Researcher: The target is a Cu-Zn superoxide dismutase from Betaproteobacteria.

Target sequence: MRHAFLLTGLAALTACAMMPQATQTAQATLLPTSGQTATGKVGLRQSGDTLLLDVTLTGLTPGQHGFHVHEKGDCSAPDASSAGAHFNPGNHAHGGPETAARHAGDLGNVVAGADGRVSTSVRISGVRLDALRGRALIVHAGPDDLKSQPAGDAGARIACGVIN

Starting minibinder: MKKKYYFVRRASNGQSVKTYPSSLSLKKVIKKLKKKYKVNFKVEGNSAISDDPKYKFQIHLLTEEQLEIIQ

Modeller: All structures and binding outcomes here are predictions from a modelled interface, not measurements.

Researcher: The first trial is I69->K. In the binder's second helix, I69 rests against target strand residues T39, T56, L57 and T58. How does lysine fare?

Modeller: It underperforms in silico by a wide margin, with no reliable bound arrangement. This uncharged patch probably strips water from lysine's charge without offering a partner. The starting design remains the running best.

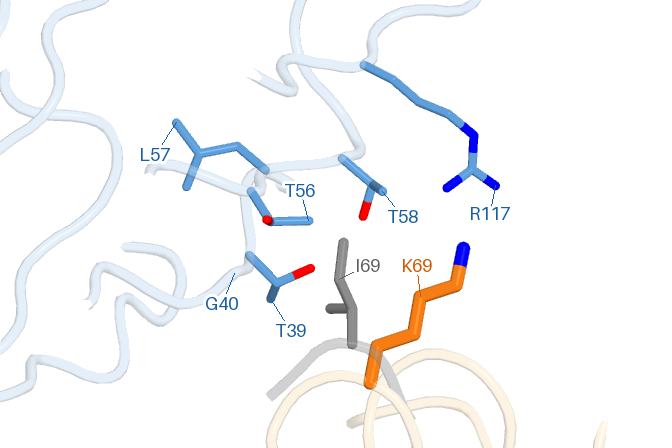
I69->K near target T39, T56, L57 and T58, with the old side chain gray, the new one orange and target residues blue. Here and below, any dashes link polar atoms that lie close in one sampled model; the text goes by what most predictions agree on, which may be fewer bonds.

Researcher: Next come F7->A, L62->F, E65->N and Q71->L. Binder strand residues F7 and L62 touch target L31, helical E65 forms a salt bridge with target R117, and the terminal Q71 backbone hydrogen-bonds to target K41.

Modeller: The set is predicted to be deleterious. F62 reaches target L31, P32 and T39, and L71 keeps the backbone bond, but A7 loses steady contact and N65 only grazes R117. Binder R9 and N13 also lose hydrogen bonds. These losses may outweigh new contacts from binder E44 and I49, though no single substitution can be blamed.

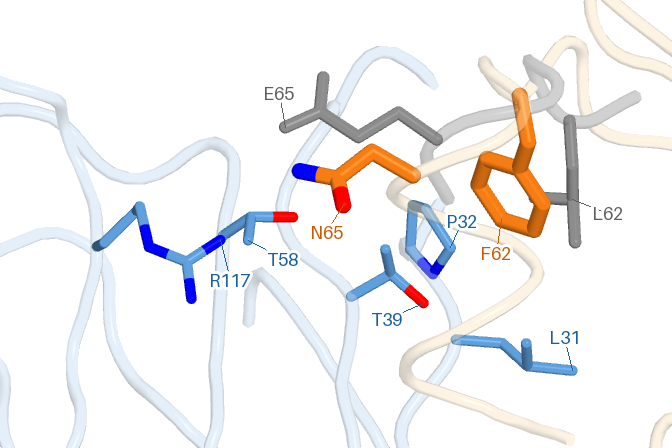
L62->F and E65->N near target L31, P32, T39 and R117.

Researcher: What about Q58->I? On the binder's fifth strand, Q58 touches target loop residues C75 and S76 and hydrogen-bonds to the C75 backbone.

Modeller: That underperforms in silico. Isoleucine still meets S76, but its side chain cannot hydrogen-bond, which likely loosens the hold on this loop.

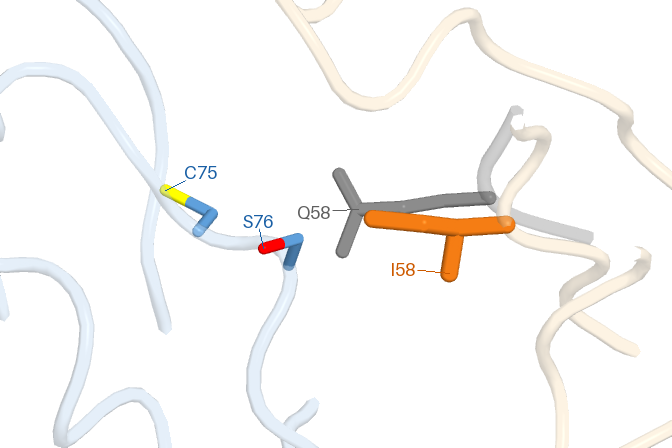
Q58->I beside target C75 and S76.

Researcher: And I69->V, shortening the side chain that lies on target T39, T56, L57 and T58?

Modeller: It is predicted to be neutral, so isoleucine stays. Valine contacts target G40, T56 and T58, suggesting that a smaller nonpolar group can cover enough of the patch.

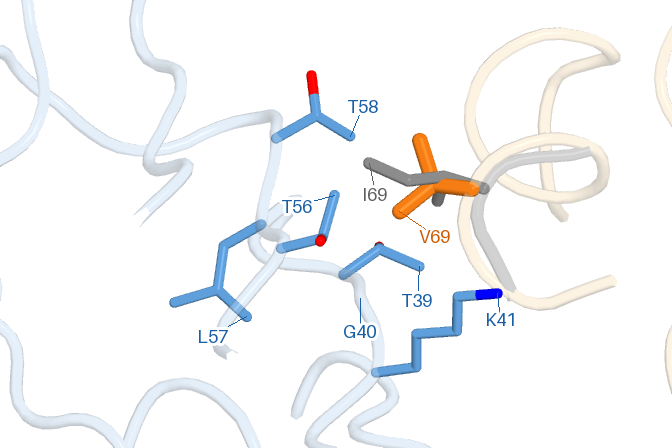
I69->V among target T39, G40, T56, L57 and T58.

Researcher: How does I69->D do against that same patch?

Modeller: The prediction is strongly deleterious, and no dependable complex emerges. Since both charges fare poorly, the likely problem is burying a charge of either sign.

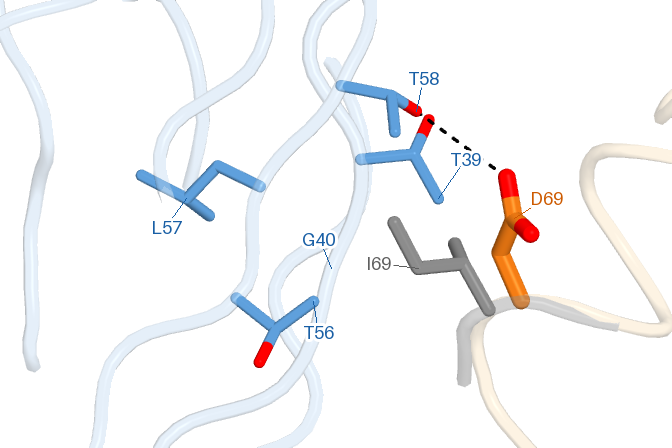
I69->D facing target T39, G40, T56, L57 and T58.

Researcher: Q66->F is in the same binder helix. Q66 lies against target T39 and hydrogen-bonds to both it and the target T37 backbone.

Modeller: This one underperforms badly in silico, leaving the binder's placement uncertain. Phenylalanine cannot supply the amide's hydrogen bonds, and its ring may be too bulky here.

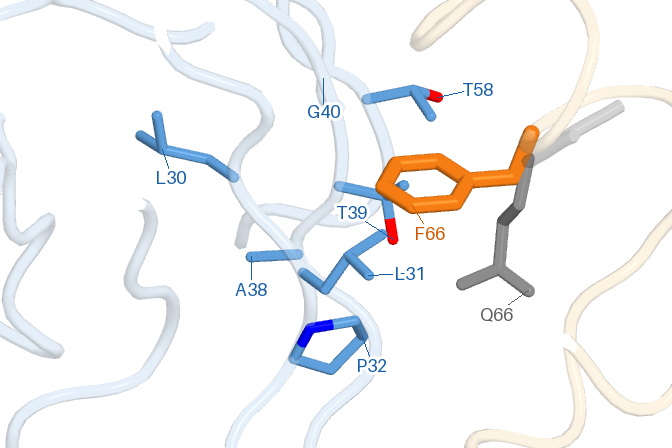
Q66->F overlaid on the earlier design's pose, near target L31, P32 and T39.

Researcher: Now take N13->E, L62->E, E65->D and I70->Y. The backbone of binder loop residue N13 bonds to target N164, L62 touches target L31, E65 pairs with target R117, and helical I70 covers target T29, L31 and G40.

Modeller: Together they are predicted to be highly deleterious. Without a trustworthy complex, I can only suggest that a charge and a larger ring disturb the nonpolar cluster around target L31.

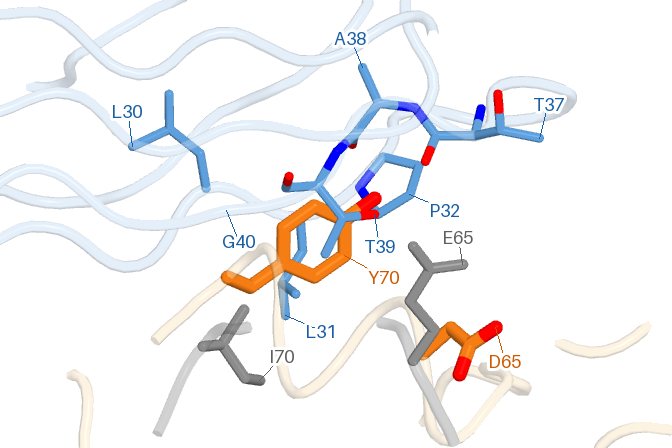
I70->Y and E65->D overlaid on the earlier design's pose, near target L31, T39 and G40.

Researcher: Q66->N shortens the amide side chain that bonds to target T37 and T39. What happens?

Modeller: It underperforms the running best in silico. N66 still touches T39 but makes neither hydrogen bond. Binder L62 picks up target P32, while binder R9 loses its bond to target C160. The amide apparently needs glutamine's reach.

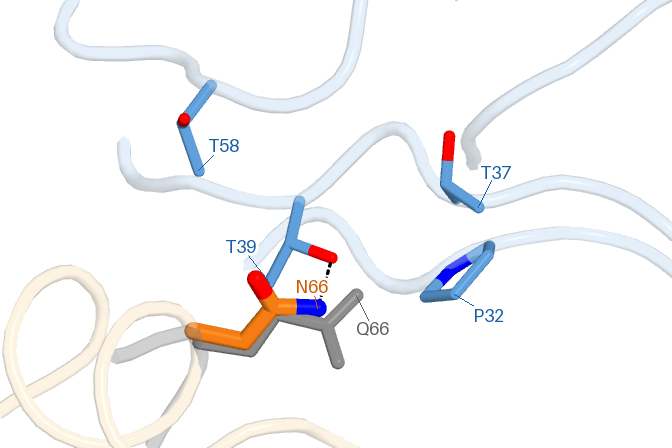
Q66->N near target P32, T37 and T39.

Researcher: What of H60->V, on the binder's fifth strand, where histidine leans on target L31?

Modeller: Valine outperforms histidine in silico, and this variant becomes the running best. V60 touches both target L31 and P32. Elsewhere, binder A11 and N46 gain hydrogen bonds to the target backbone at C75 and P32 respectively, and binder E44 meets target P78. A compact, branched residue suits a strand and may let the sheet settle closer.

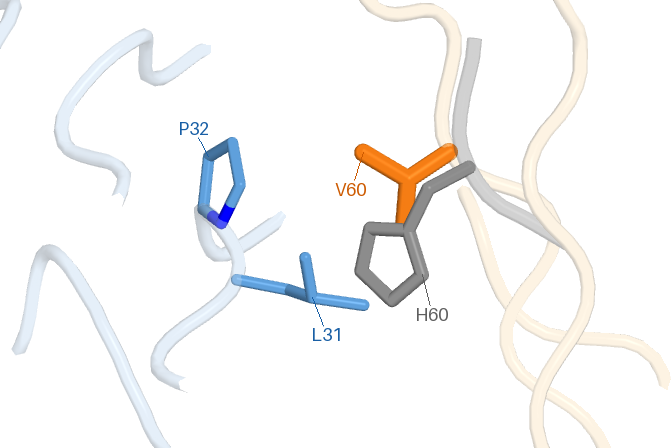
H60->V beside target L31 and P32.

Researcher: On that background come Q58->Y, L62->N, E65->K and I69->E. Here Q58 bonds to target C75, L62 touches target P32, E65 pairs with target R117, and I69 meets target G40 and T58.

Modeller: The combination is predicted to be severely deleterious, with no well-defined binding mode. Charge at binder position 69 is a plausible cause, given the single substitutions there, but K65 could also repel R117.

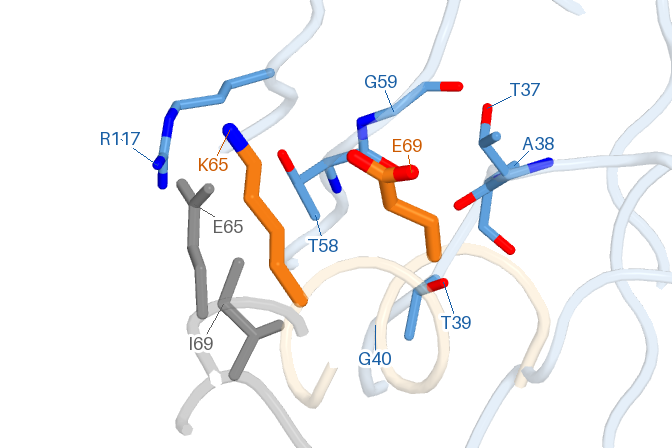
I69->E and E65->K overlaid on the earlier design's pose, near target G40, T58 and R117.

Researcher: Consider G14->P, E44->K, K56->W and V60->A. Binder loop residue G14 brushes target V162 and N164. On the binder's strands, E44 touches target P78, K56 target S76, and V60 target L31 and P32.

Modeller: They underperform heavily in silico. A60 and W56 keep the same partners, P14 rests on V162, and K44 scarcely reaches P78. Binder Q15 gains contact with N164, but binder A11, N13 and N46 lose backbone hydrogen bonds. Proline may distort its loop, although its effect is not isolated.

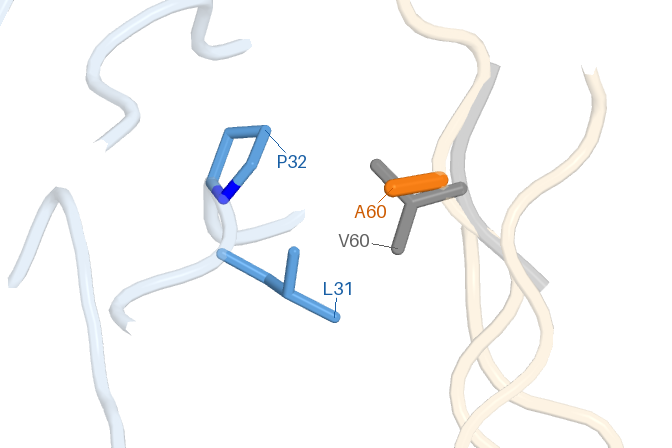
V60->A beside target L31 and P32.

Researcher: Then there are N13->M, G14->Q, N46->L and I49->T. In the binder's loops, N13 bonds to target N164, G14 skims target V162 and N164, and N46 bonds to target P32 and S34. Strand residue I49 lightly touches target S76.

Modeller: The predicted effect is deleterious. Q14 bonds to V162 and N164 and contacts target A28 and T29, while T49 settles on S76. However, M13 hardly reaches N164, L46 disengages, binder A11 and S47 lose hydrogen bonds, and V60 leaves target P32. The local gains seem not to repay the wider losses.

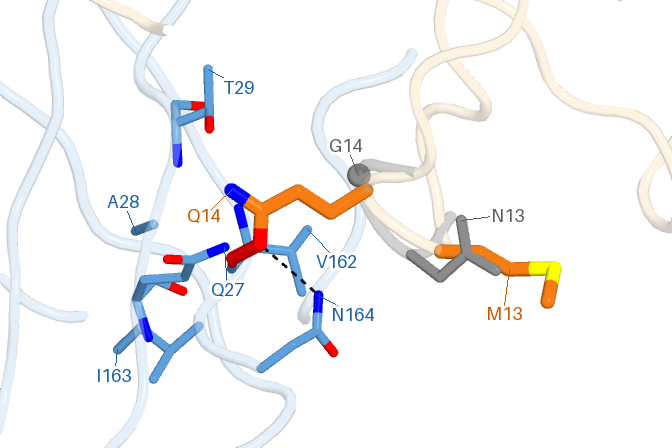
G14->Q and N13->M near target A28, T29, V162 and N164.

Researcher: How about A11->I, N13->T, E65->S and I69->F? Binder loop residue A11 shares a backbone bond with target C75 and touches target S76. N13 bonds to target N164, E65 pairs with target R117, and I69 sits on target G40 and T58.

Modeller: This set is predicted to be beneficial, and all four join V60 in the running best. F69 spans target G40, T56, L57 and T58, I11 stays on S76, and binder L62 regains target L31. The salt bridge disappears, as do hydrogen bonds from binder positions 11, 13 and 46. Broader nonpolar packing may compensate, but phenylalanine cannot take sole credit.

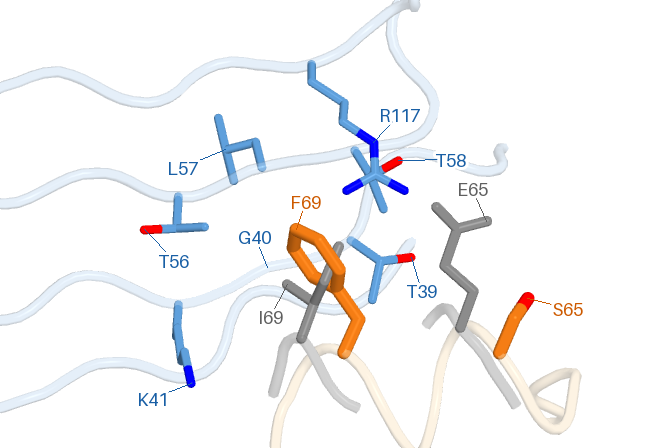
I69->F and E65->S near target G40, T56, L57, T58 and R117.

Researcher: F7->V changes the binder's first strand, where the ring lies against target L31. What is the result?

Modeller: In silico it underperforms sharply, and the binder has no clear placement. Valine probably cannot reach far enough to replace the ring's packing.

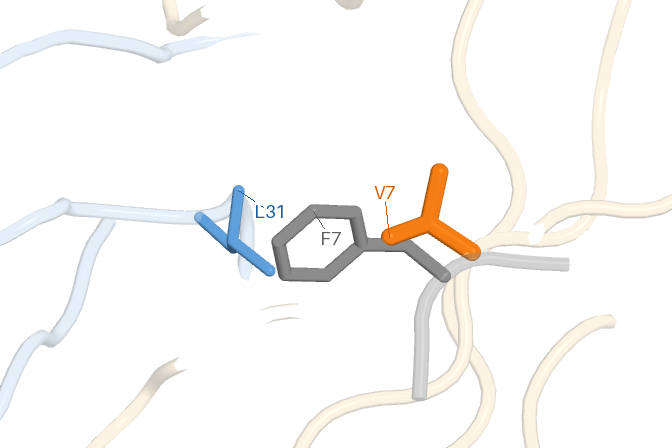
F7->V beside target L31.

Researcher: Next are R9->V, Q58->K, Q66->E and F69->K. R9, on the binder's first strand, touches target L31 and bonds to the target backbone at T29 and C160. Q58 bonds to target C75, Q66 to target T37 and T39, and F69 covers the patch around target T56.

Modeller: A strongly deleterious effect is predicted, without a credible bound structure. The causes cannot be separated, but valine lacks arginine's hydrogen-bond donors, and lysine at 69 already fared poorly alone.

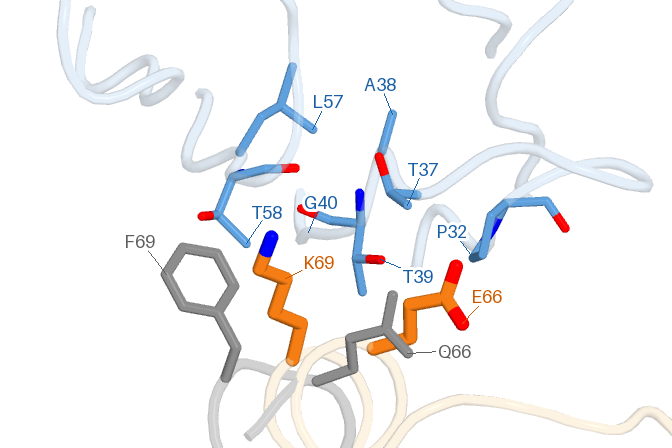
F69->K and Q66->E overlaid on the earlier design's pose, near target T37, T39, G40 and T58.

Researcher: And Q15->S, at a binder loop position with no lasting target contact?

Modeller: It comes out neutral in silico and is not kept. Serine only brushes target N164, so this position is probably peripheral.

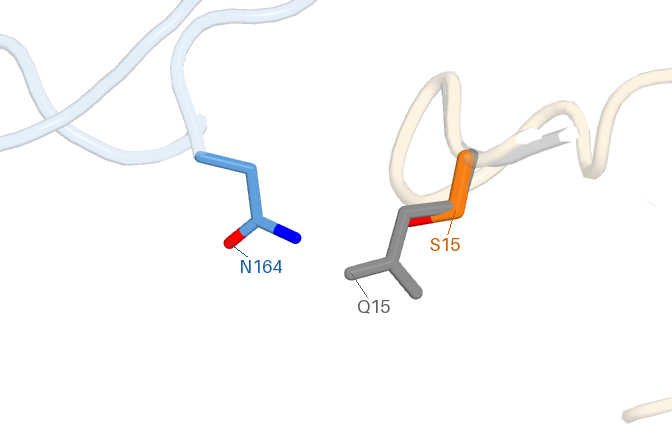
Q15->S near target N164.

Researcher: Another trial combines F7->N, I11->N, Q58->R and Q71->H. F7 touches target L31, I11 and Q58 touch target S76, Q58 bonds to target C75, and the Q71 backbone bonds to target K41.

Modeller: The variant greatly underperforms in silico, and its contacts cannot be assigned reliably. Replacing F7 or Q58 alone was already unfavorable, making those the likeliest contributors.

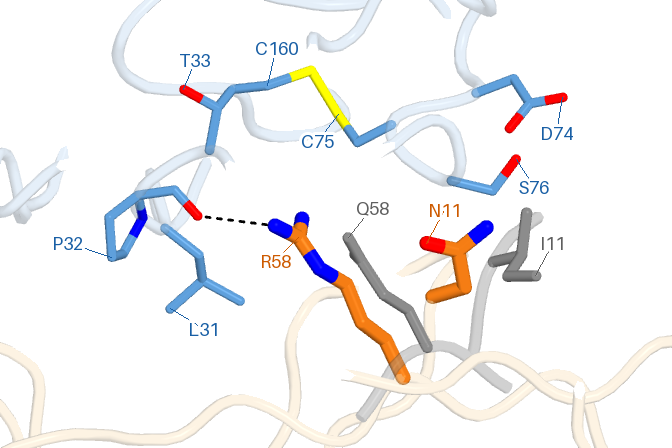
Q58->R and I11->N near target D74, C75, S76 and C160.

Researcher: What about I11->V, T13->V, G14->F and F69->L? I11 rests on target S76, T13 grazes target V162 and N164, G14 grazes V162, and F69 covers target G40, T56, L57 and T58.

Modeller: These are predicted to be very deleterious. V11 retains S76, V13 has no stable contact, F14 meets N164, and L69 keeps the patch except for L57. Binder L62 loses target L31 and binder Q71 its bond to target K41, while binder N46 and S47 gain hydrogen bonds. Such mixed changes do not explain so large a drop.

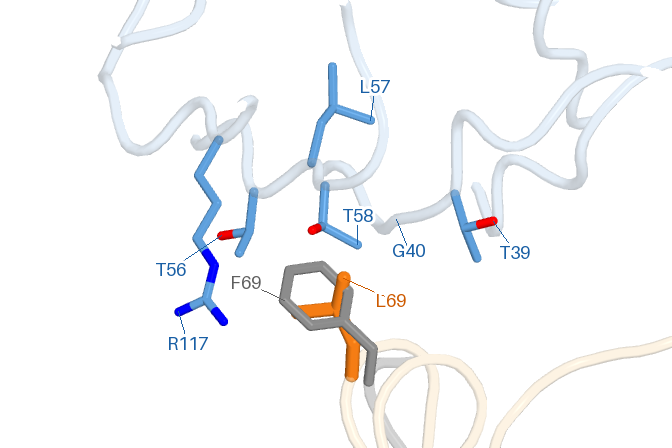
F69->L among target G40, T56, L57 and T58.

Researcher: Which design is best overall?

Modeller: The one carrying A11->I, N13->T, H60->V, E65->S and I69->F. It far outperforms the start in silico, with a confidently predicted interface.

Final sequence: MKKKYYFVRRISTGQSVKTYPSSLSLKKVIKKLKKKYKVNFKVEGNSAISDDPKYKFQIVLLTESQLEFIQ

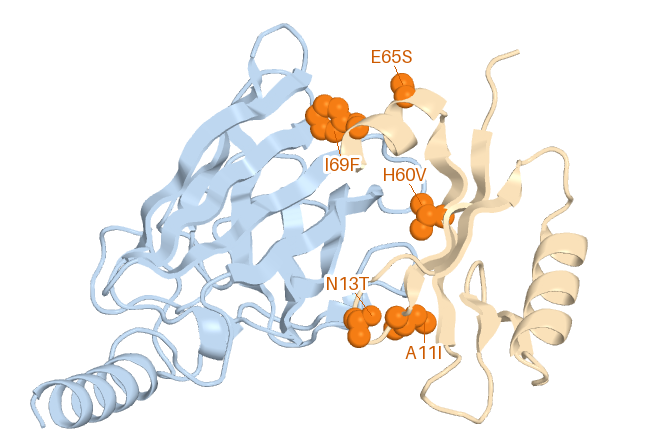
The final complex, with the target pale blue, the binder pale orange and side chains that differ from the start as orange spheres.

Researcher: So what does this target want from a binder?

Modeller: The predictions favor a nonpolar cluster around target L31 and P32, built from binder F7, a compact V60, L62 and I70. They also favor a hydrophobic residue at binder position 69, over target G40, T56, L57 and T58. Isoleucine and valine perform alike there, and the best design has phenylalanine.

Around that packing, they favor polar side chains long enough to reach the target backbone: binder R9 to target T29 and C160, Q58 to target C75, and Q66 to target T37, with a further bond to T39. Binder I11 on target S76 and the Q71 backbone on target K41 complete the edges, while the salt bridge to target R117 appears dispensable. The changes to avoid in the binder, by these predictions, are putting a charge at 69, shrinking F7, and giving up the hydrogen bonds of Q58 or Q66.